# Substitutions in a minibinder against a DUF460 domain-containing protein

The starting design was a 64-residue minibinder, with three strands followed by two helices, directed at a DUF460 domain-containing protein from a Micrarchaeota archaeon. Nothing was tested at the bench: all structures and binding effects are model predictions.

Target: MYVIVGIDAGINVGYAVLDLNGALVAAGVEKEANDETIVRIVAKIGIPSLVASDVSPAPSFVSKVAARFNVRVFTPNKSMTADEKRLIGSNIIDPHIRDAYAAAVKAYRNYANRLRQVDKLGTLEDKNKLKHLIIQGQALAKILKPEHKPKLPHIERRSVKKKSTKKRK

Starting design: MIDVFQVERDGEPYLVLLFDDGEVVYAPLEGVAELLYEYHSQMSDEAFERFISVAAEMEKEASQ

In silico complex, binder last:
Amino acid sequence: MYVIVGIDAGINVGYAVLDLNGALVAAGVEKEANDETIVRIVAKIGIPSLVASDVSPAPSFVSKVAARFNVRVFTPNKSMTADEKRLIGSNIIDPHIRDAYAAAVKAYRNYANRLRQVDKLGTLEDKNKLKHLIIQGQALAKILKPEHKPKLPHIERRSVKKKSTKKRK
Amino acid sequence: MIDVFQVERDGEPYLVLLFDDGEVVYAPLEGVAELLYEYHSQMSDEAFERFISVAAEMEKEASQ
């Protein structure tokens, strides 16, 4: 199962795990947890596509967890306000879980329109893998070594002679 | 990317991506996931929506 992981770093580490349809599948709090503890918990739930922070810049704890999964960190343009997080997590009592959930939801919303459009492709057998690739593709395309890129056997590329003129405005 | 459309090659539909630098990228329906993987980050939201619409129409035609 591919997932988006929200993390609220601190003495009480909150985590919230969404599927790629934005549904909450797991959440909890770990007192005085290190990054390896959160990595083990998340790895039992699913394969991360993205790790999210509710604050900007992301705490080093969040970045360490994302690095263990070789995924990017989502950060908001500005740290999320308490009111924004309460609105998103209105049904969540624990403030650490609520903050983690709000981060994950904001990250999901960044991709949600494109992920839902993938559902319109009725014959694709592995939509969740495609959603995972959409979330990771920008990051993976920039950092993956050529031997780790997926093979693209059906793609053909051609150049049109327009480029040879080098005319500019 | 400036356009997304469908063409026919030897009786088979291909999805086409046209870029403003003159690069043209083709794939049959089997390559739709490959195109998304490689090029989704270069698509505007409008181009992505158009891509999905063209690919969905190709799927309907193939299933008839």
């Amino acid at each position: 199962m591919y997932v988006i992981v929200g993390i609220d770093a601190g003495i009480n580490v909150g985590y919230a795990v969404l599927d790629l349809n934005g549904a909450l599948v797991a959440a909890g709090v770990e007192k005085e947890a290190n990054d390896e503890t959160i990595v083990r918990i998340v790895a039992k739930i699913g394969i991360p596509s993205l790790v999210a922070s509710d604050v900007s810049p992301a705490p080093s704890f969040v970045s360490k967890v994302a690095a263990r999964f070789n995924v990017r960190v989502f950060t908001p343009n500005k740290s999320m306000t308490a009111d924004e997080k309460r609105l998103i997590g209105s049904n969540i009592i624990d403030p650490h879980i609520r903050d983690a959930y709000a981060a994950a939801v904001k990250a999901y919303r960044n991709y949600a329109n494109r992920l839902r459009q993938v559902d319109k492709l009725g014959t694709l057998e592995d939509k969740n893998k495609l959603k995972h690739l959409i979330i990771q593709g920008q990051a993976l395309a920039k950092i993956l070594k050529p031997e780790h890129k997926p093979k693209l056997p059906h793609i053909e590329r051609r150049s049109v002679k327009k480029k040879s003129t080098k005319k500019r405005k | 990317m400036i356009d997304v459309f469908q063409v026919e090659r030897d009786g088979e539909p291909y999805l086409v991506l046209l870029f403003d630098d003159g690069e043209v990228v083709y794939a049959p329906l089997e390559g739709v996931a490959e195109l998304l993987y490689e090029y989704h980050s270069q698509m505007s939201d409008e181009a992505f929506e158009r891509f999905i619409s063209v690919a969905a129409e190709m799927e309907k035609e193939a299933s008839q």

Below, residues numbered up to 64 are the binder's, and those above 100 are the target's. The binder's third strand paired with the target backbone at Glu156, Arg158 and Val160. Its first helix lay against Leu130 to Gly137 and Leu152 to Ile155, and its second against Arg114 to Thr123. Each mutant was compared with the baseline, the best design up to that point.

## Asp21 to Tyr, Met43 to Gln, Glu49 to His

Asp21 had no steady contact, the Met43 backbone hydrogen-bonded to Arg114, and Glu49 rested on Gln117. Predicted binding was much weaker. The model found no reliable placement, leaving the cause unclear.

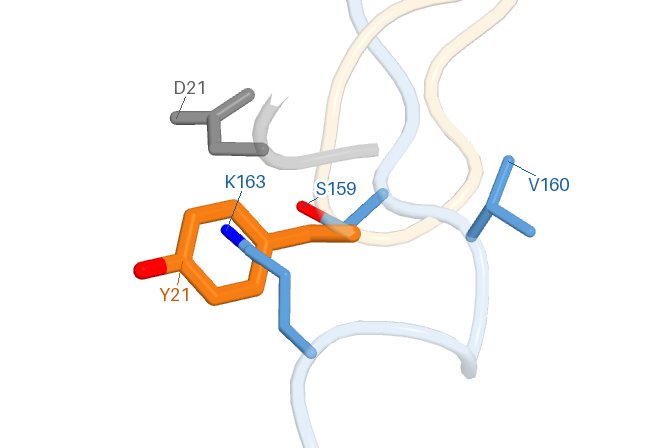
Asp21 to Tyr, overlaid on the earlier pose near Ser159, Val160 and Lys163, with the old side chain gray, the new orange and target residues blue. Here and below, any dashes link polar atoms that lie close in one sampled model; the text goes by what most predictions agree on, which may be fewer bonds.

## Leu36 to Met, Ala55 to Thr

Leu36 lay against Leu130, and Ala55 grazed Leu121. The pair was predicted to be very harmful. No convincing complex formed, perhaps because a flexible methionine or polar threonine suited these leucines poorly.

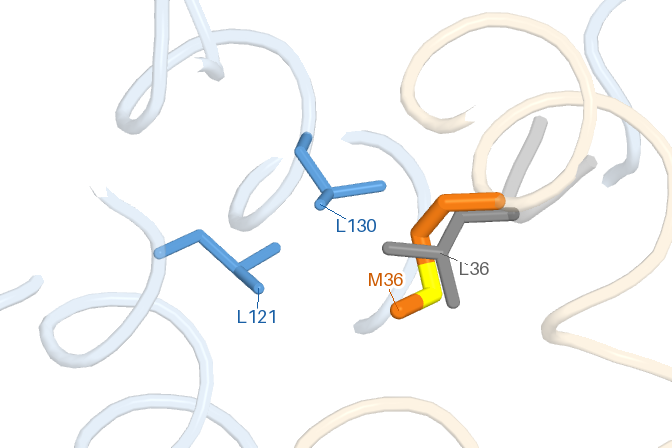
Leu36 to Met, with target Leu121 and Leu130.

## Glu30 to Leu, Met43 to Trp, Phe48 to Tyr

Glu30 touched His154, Met43 bonded to Arg114, and Phe48 nestled among Arg114, Gln117 and Ile134. Predicted binding weakened. Leu30 and Trp43 kept their predecessors' contacts, while Tyr48 hydrogen-bonded to the Arg114 backbone but left Ile134. The hydroxyl may have cost more hydrophobic packing than it repaid.

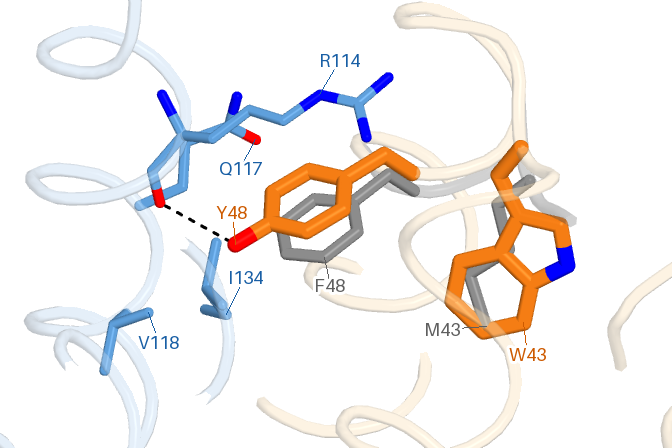
Phe48 to Tyr and Met43 to Trp, with target Arg114, Gln117, Val118 and Ile134.

## Phe19 to Tyr, Gln42 to Glu

Neither residue touched the target steadily. These substitutions were predicted to be helpful and entered the baseline. The new side chains also made no steady contact, and bonds elsewhere were both gained and lost, so the contacts do not explain the improvement.

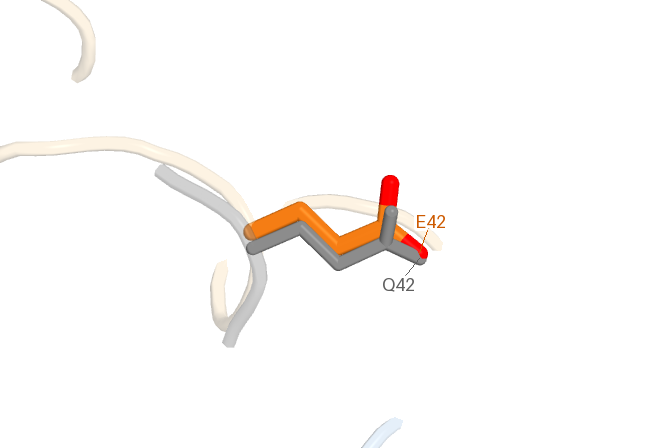
Gln42 to Glu, with no target residue close enough to draw.

## Val24 to Ile

Val24 paired backbone to backbone with Arg158. Predicted binding strengthened, and Ile24 was kept. The pairing persisted, and hydrogen bonds lost in the previous step returned, Gly22 to Val160 and Tyr39 to Arg157. A slightly larger, still β-branched side chain probably steadied the strand.

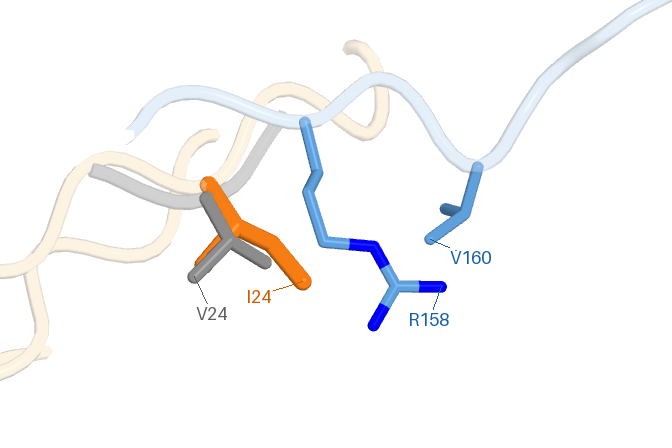
Val24 to Ile, with target Arg158 and Val160.

## Asp21 to Ser, His40 to Asn, Glu49 to Lys

Asp21 brushed Lys161, and Glu49 lay on Gln117. His40 contacted Leu130, Leu133 and Ile134 and bonded to Arg114 and Gln138. With stronger predicted binding, this mutant became the baseline. Asn40 hydrogen-bonded to Arg114, Gln138 and the Ile134 backbone, while Ser21 and Lys49 contributed little contact. The compact amide, both donor and acceptor, may explain the gain, though it was not tested alone.

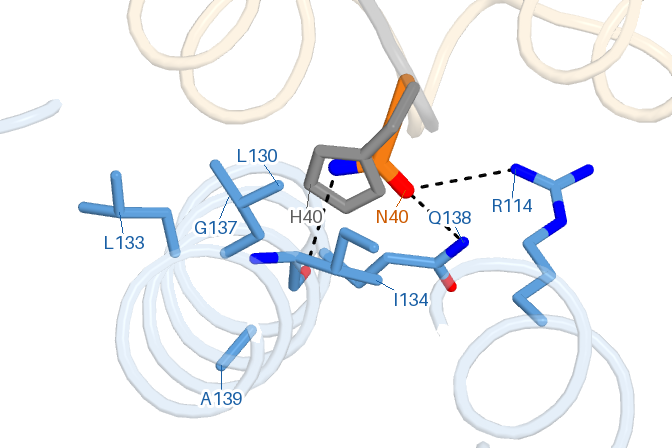
His40 to Asn, with target residues including Arg114, Ile134 and Gln138.

## Tyr37 to Leu

Tyr37 spread across Leu133, Gln136, Gly137 and Leu140. Replacing it was predicted to be severely harmful. No dependable pose remained, suggesting that leucine could not cover the helical surface as the flat ring had.

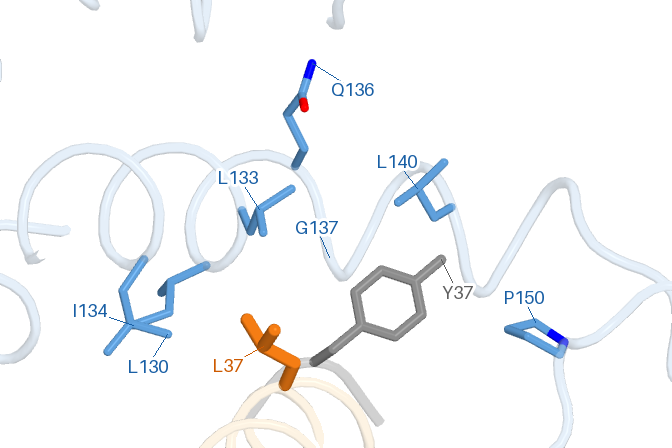
Tyr37 to Leu, with target residues including Leu133, Gln136, Gly137 and Leu140.

## Leu18 to Glu, Glu30 to Ser, Asp45 to Glu

Leu18 had no steady partner, Glu30 touched His154, and Asp45 formed a salt bridge with Arg114. Predicted binding was essentially unchanged, and the baseline stayed. The pose shifted and Ser30 left His154, but Glu45 preserved the bridge, so either acid seemed to serve.

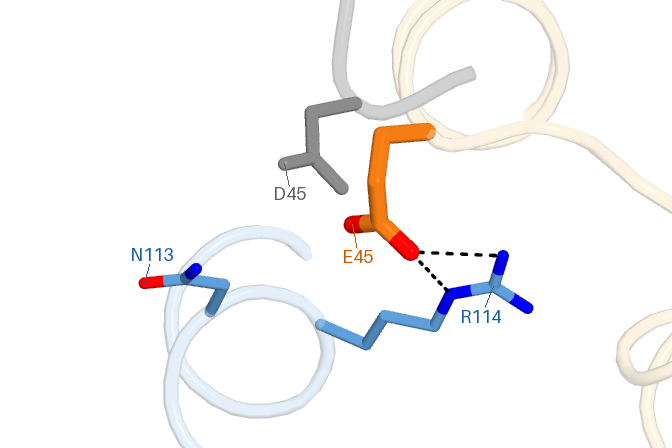
Asp45 to Glu, with target Asn113 and Arg114.

## Leu35 to Ile, Ser41 to Ala, Ala55 to Val

Leu35 contacted Ile155, Ser41 contacted Gln138, and Ala55 skimmed Leu121. The set was predicted to be harmless but brought no gain and was not adopted. Ile35 held Ile155, Ala41 only brushed the target, and Val55 reached Leu121. Modest aliphatic changes apparently fitted.

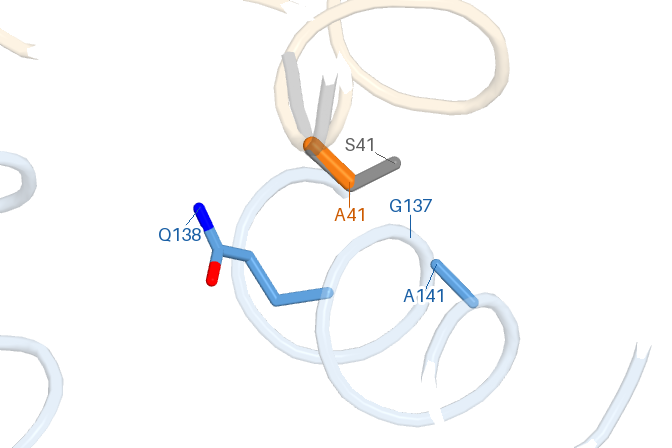
Ser41 to Ala, with target Gly137, Gln138 and Ala141.

## Ile24 to Tyr, Ala55 to Met

Ile24 paired with Arg158 and lay on Val160, while Ala55 sat just within reach of Leu121. Predicted binding fell sharply. The binder shifted, with Tyr24 meeting Lys166 instead of pairing with Arg158, and Met55 reaching Leu121 and Leu130. Either larger side chain could have displaced it.

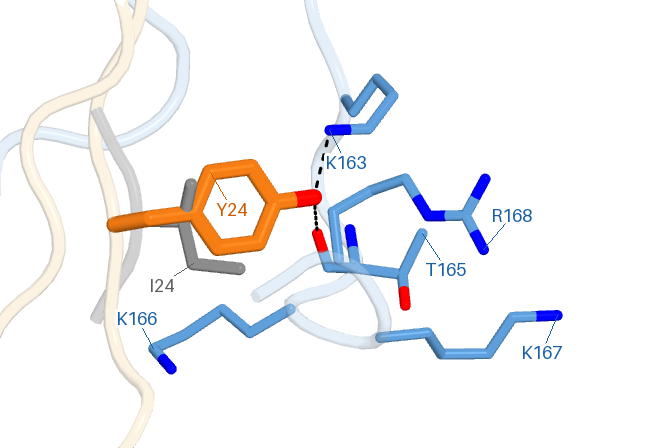
Ile24 to Tyr, with the old binder overlaid on the new pose near target Lys163 and Thr165 to Arg168.

## Tyr26 to Glu, Glu30 to Ser, Ser41 to Ala

Tyr26 paired with and lay against Glu156, Glu30 touched His154, and Ser41 touched Gln138. The combination was predicted to be helpful, and all three were carried forward. Glu26 kept the pairing and formed a salt bridge with Arg158, despite the like charge of Glu156 nearby. Ser30 and Ala41 had each appeared in neutral mutants, making this bridge the likeliest, though unproven, cause.

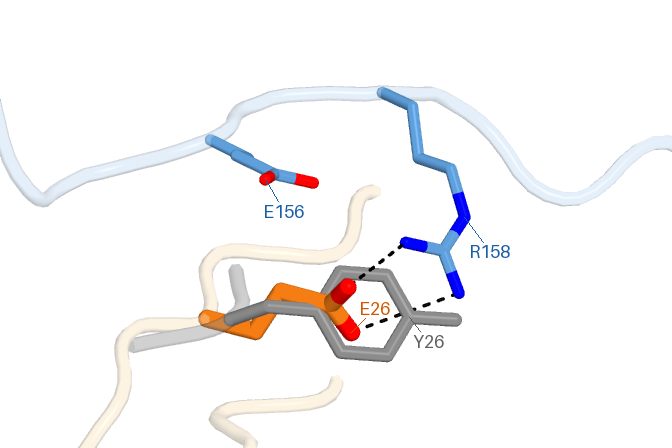
Tyr26 to Glu, with target Glu156 and Arg158.

## Tyr37 to Leu in the updated baseline

Tyr37 still covered Leu133, Gln136, Gly137 and Leu140. Predicted binding was again much weaker. This time a pose emerged, with Leu37 touching only Leu130 and Leu133, and Glu34 losing contacts with Pro153 and His154. The ring probably helped position the whole helix.

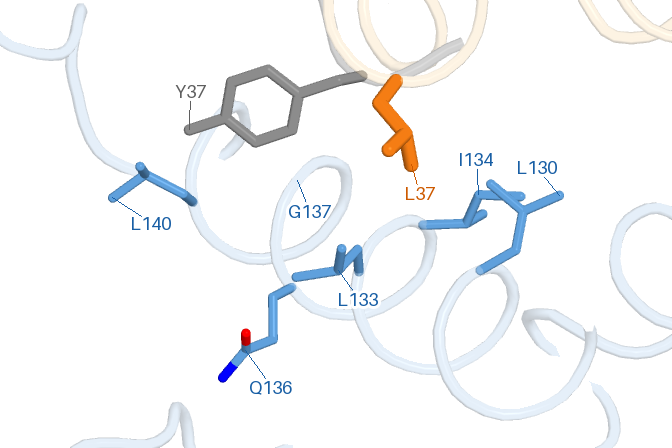
Tyr37 to Leu, with target residues including Leu130, Leu133 and Leu140.

## Leu36 to Phe, Asn40 to Asp, Phe48 to Glu

All three original residues touched Ile134, and Asn40 also bonded to Arg114 and Gln138. The substitutions were predicted to be highly harmful. The binder could not be placed confidently, plausibly because carboxylates beside a hydrophobic isoleucine are costly to bury.

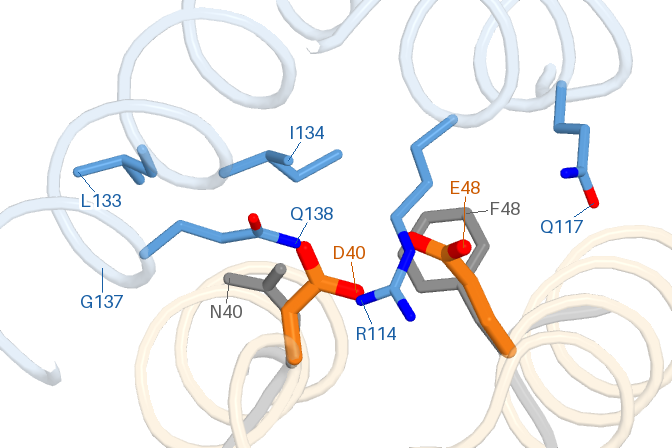
Asn40 to Asp and Phe48 to Glu, overlaid on the earlier pose near target Arg114, Ile134 and Gln138.

## Leu35 to Phe, Glu38 to Asp, Asn40 to Val

Leu35 met Ile155, Glu38 lay along Pro150 and Leu152, and Asn40 bonded to Arg114, Ile134 and Gln138. Predicted binding declined. In a shifted pose, Phe35 left Ile155, the shorter Asp38 lost its packing, and Val40 kept only its backbone bond to Arg114 among the hydrogen bonds. Any of these losses could have mattered.

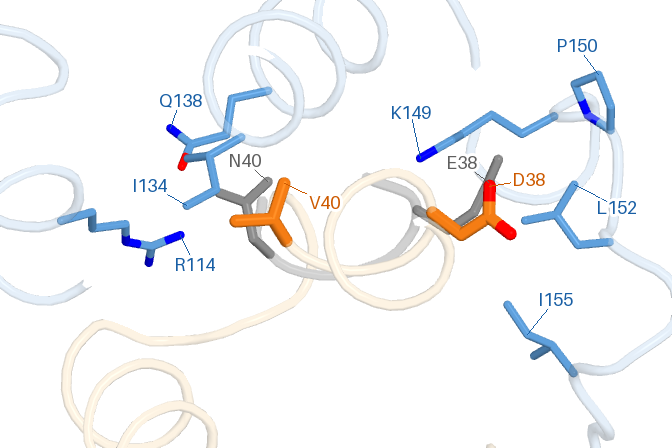
Asn40 to Val and Glu38 to Asp, with target residues including Arg114, Gln138, Pro150 and Leu152.

## Ala41 to Pro, Ala55 to Gly

Ala41 rested on Gln138, and Ala55 lightly touched Leu121. The model predicted far weaker binding. Pro41 added contacts with Gly137 and Ala141, but Glu34 lost Pro153 and its bond to the His154 backbone. Proline and glycine both disfavor helices, which may have outweighed the extra packing.

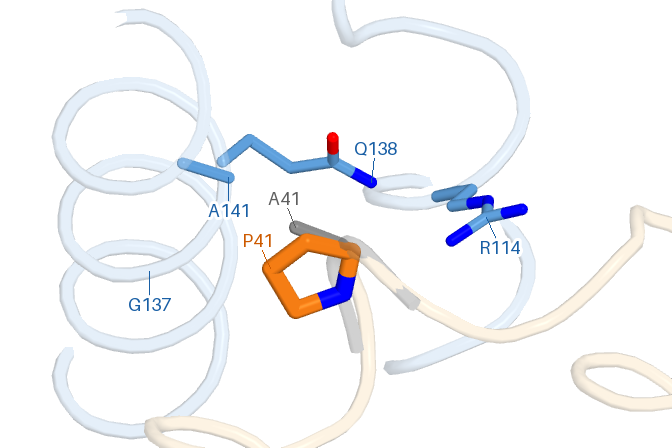
Ala41 to Pro, with target Arg114, Gly137, Gln138 and Ala141.

## Arg9 to Trp, Glu23 to Asp, Ile52 to Val

Arg9 sat near the like-charged Arg158, Glu23 grazed Arg158 and Ser159, and Ile52 contacted Gln117, Lys120 and Leu121. Together the changes were predicted to be very harmful. Trp9 met Lys166, Asp23 bridged to Arg157, and Val52 kept the same partners. Ile24 lost its packing against Arg158 and Glu34 its grip on Pro153, so the new contacts may have come at the expense of better ones.

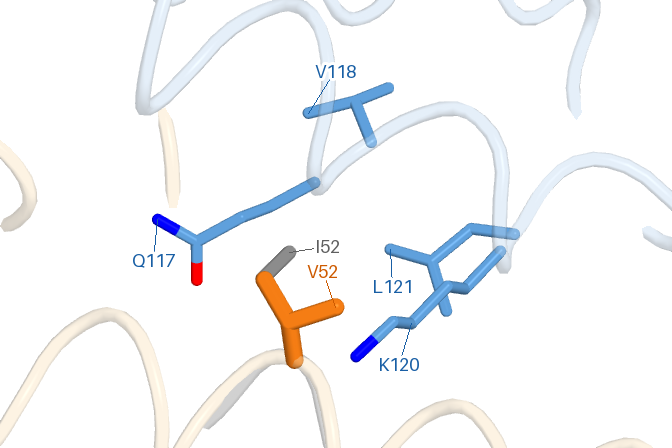
Ile52 to Val, with target Gln117, Val118, Lys120 and Leu121.

## Val25 to Gln, Leu36 to Ile

Val25 skirted Ile155 to Arg157, and Leu36 lay on Leu130 and Ile134. Predicted binding was weaker. Ile36 additionally reached Leu133, but the backbone pairing of Gly22 and Ile24 was lost. Glutamine favors strands less than valine and may have loosened this edge.

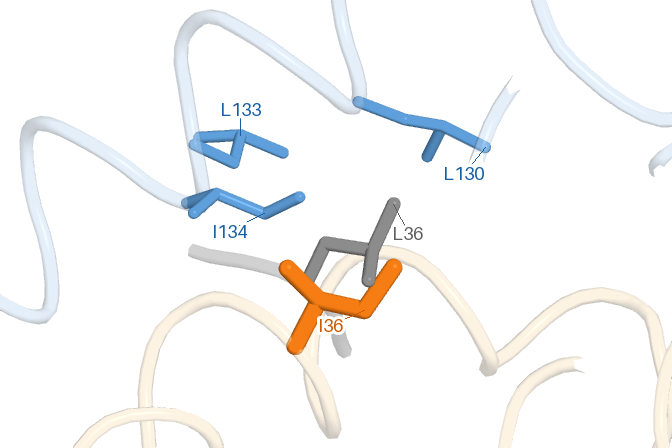
Leu36 to Ile, with target Leu130, Leu133 and Ile134.

## Tyr14 to Phe, Glu34 to Ala, Ser44 to Ile

Tyr14 and Ser44 only brushed Glu156 and Arg114, respectively, whereas Glu34 lay along Leu152 to Ile155 and hydrogen-bonded to His154. Predicted binding dropped steeply. The pose moved, and Ala34 made no steady contact. Removing the glutamate was the likeliest cause, although it was not isolated.

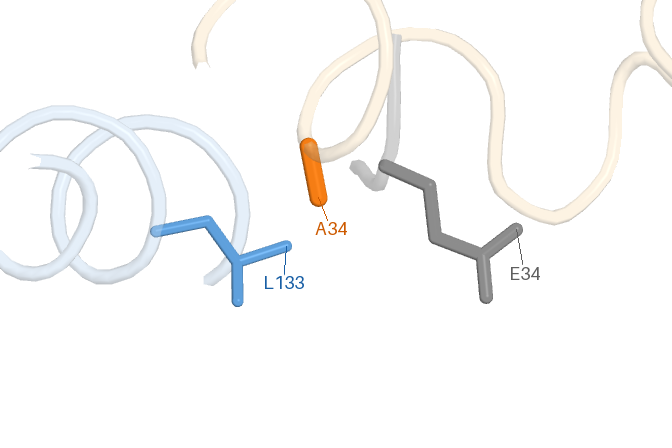
Glu34 to Ala, with the old binder overlaid on the new pose near target Leu133.

## The final design

The best design was the baseline that took in Glu26, Ser30 and Ala41, having already acquired Tyr19, Ser21, Ile24, Asn40, Glu42 and Lys49. Its interface was confidently modelled, and its predicted binding was far stronger than the starting design's.

Final design: MIDVFQVERDGEPYLVLLYDSGEIVEAPLSGVAELLYEYNAEMSDEAFKRFISVAAEMEKEASQ

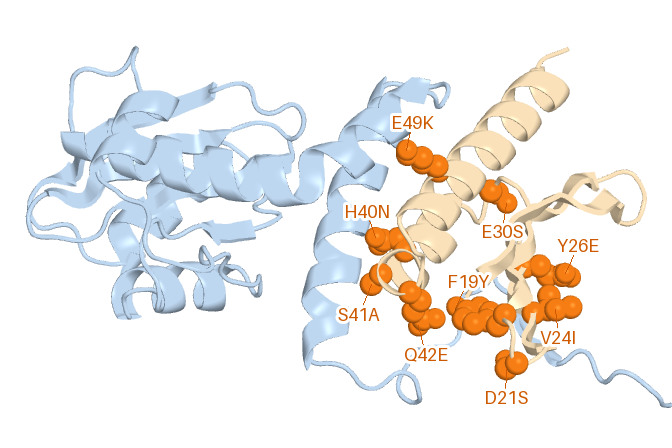
The final complex, with the target pale blue, the binder pale orange and the substituted side chains as orange spheres.

## What the target wants

The predictions favor an intact binder strand pairing with Glu156 to Val160, with isoleucine at position 24 and probably glutamate at 26, facing Arg158. In the first helix they favor an aromatic ring at 37 over Leu133 to Leu140, the clearest single requirement. Evidence from combined substitutions supports Glu34 against His154, an aliphatic residue at 35, Leu36, and a small amide at 40 between Arg114 and Gln138. The second helix appears to need an acid at 45 for Arg114, Phe48 against Ile134, and alanine or valine at 55.

The predictions argue against leucine at 37 and, less directly, against charges beside Ile134, bulky residues at 24 or 55, and proline or glycine in the helices. Added contacts did not rescue mutants that lost the strand pairing or loosened Glu34's hold on the Pro153–His154 loop.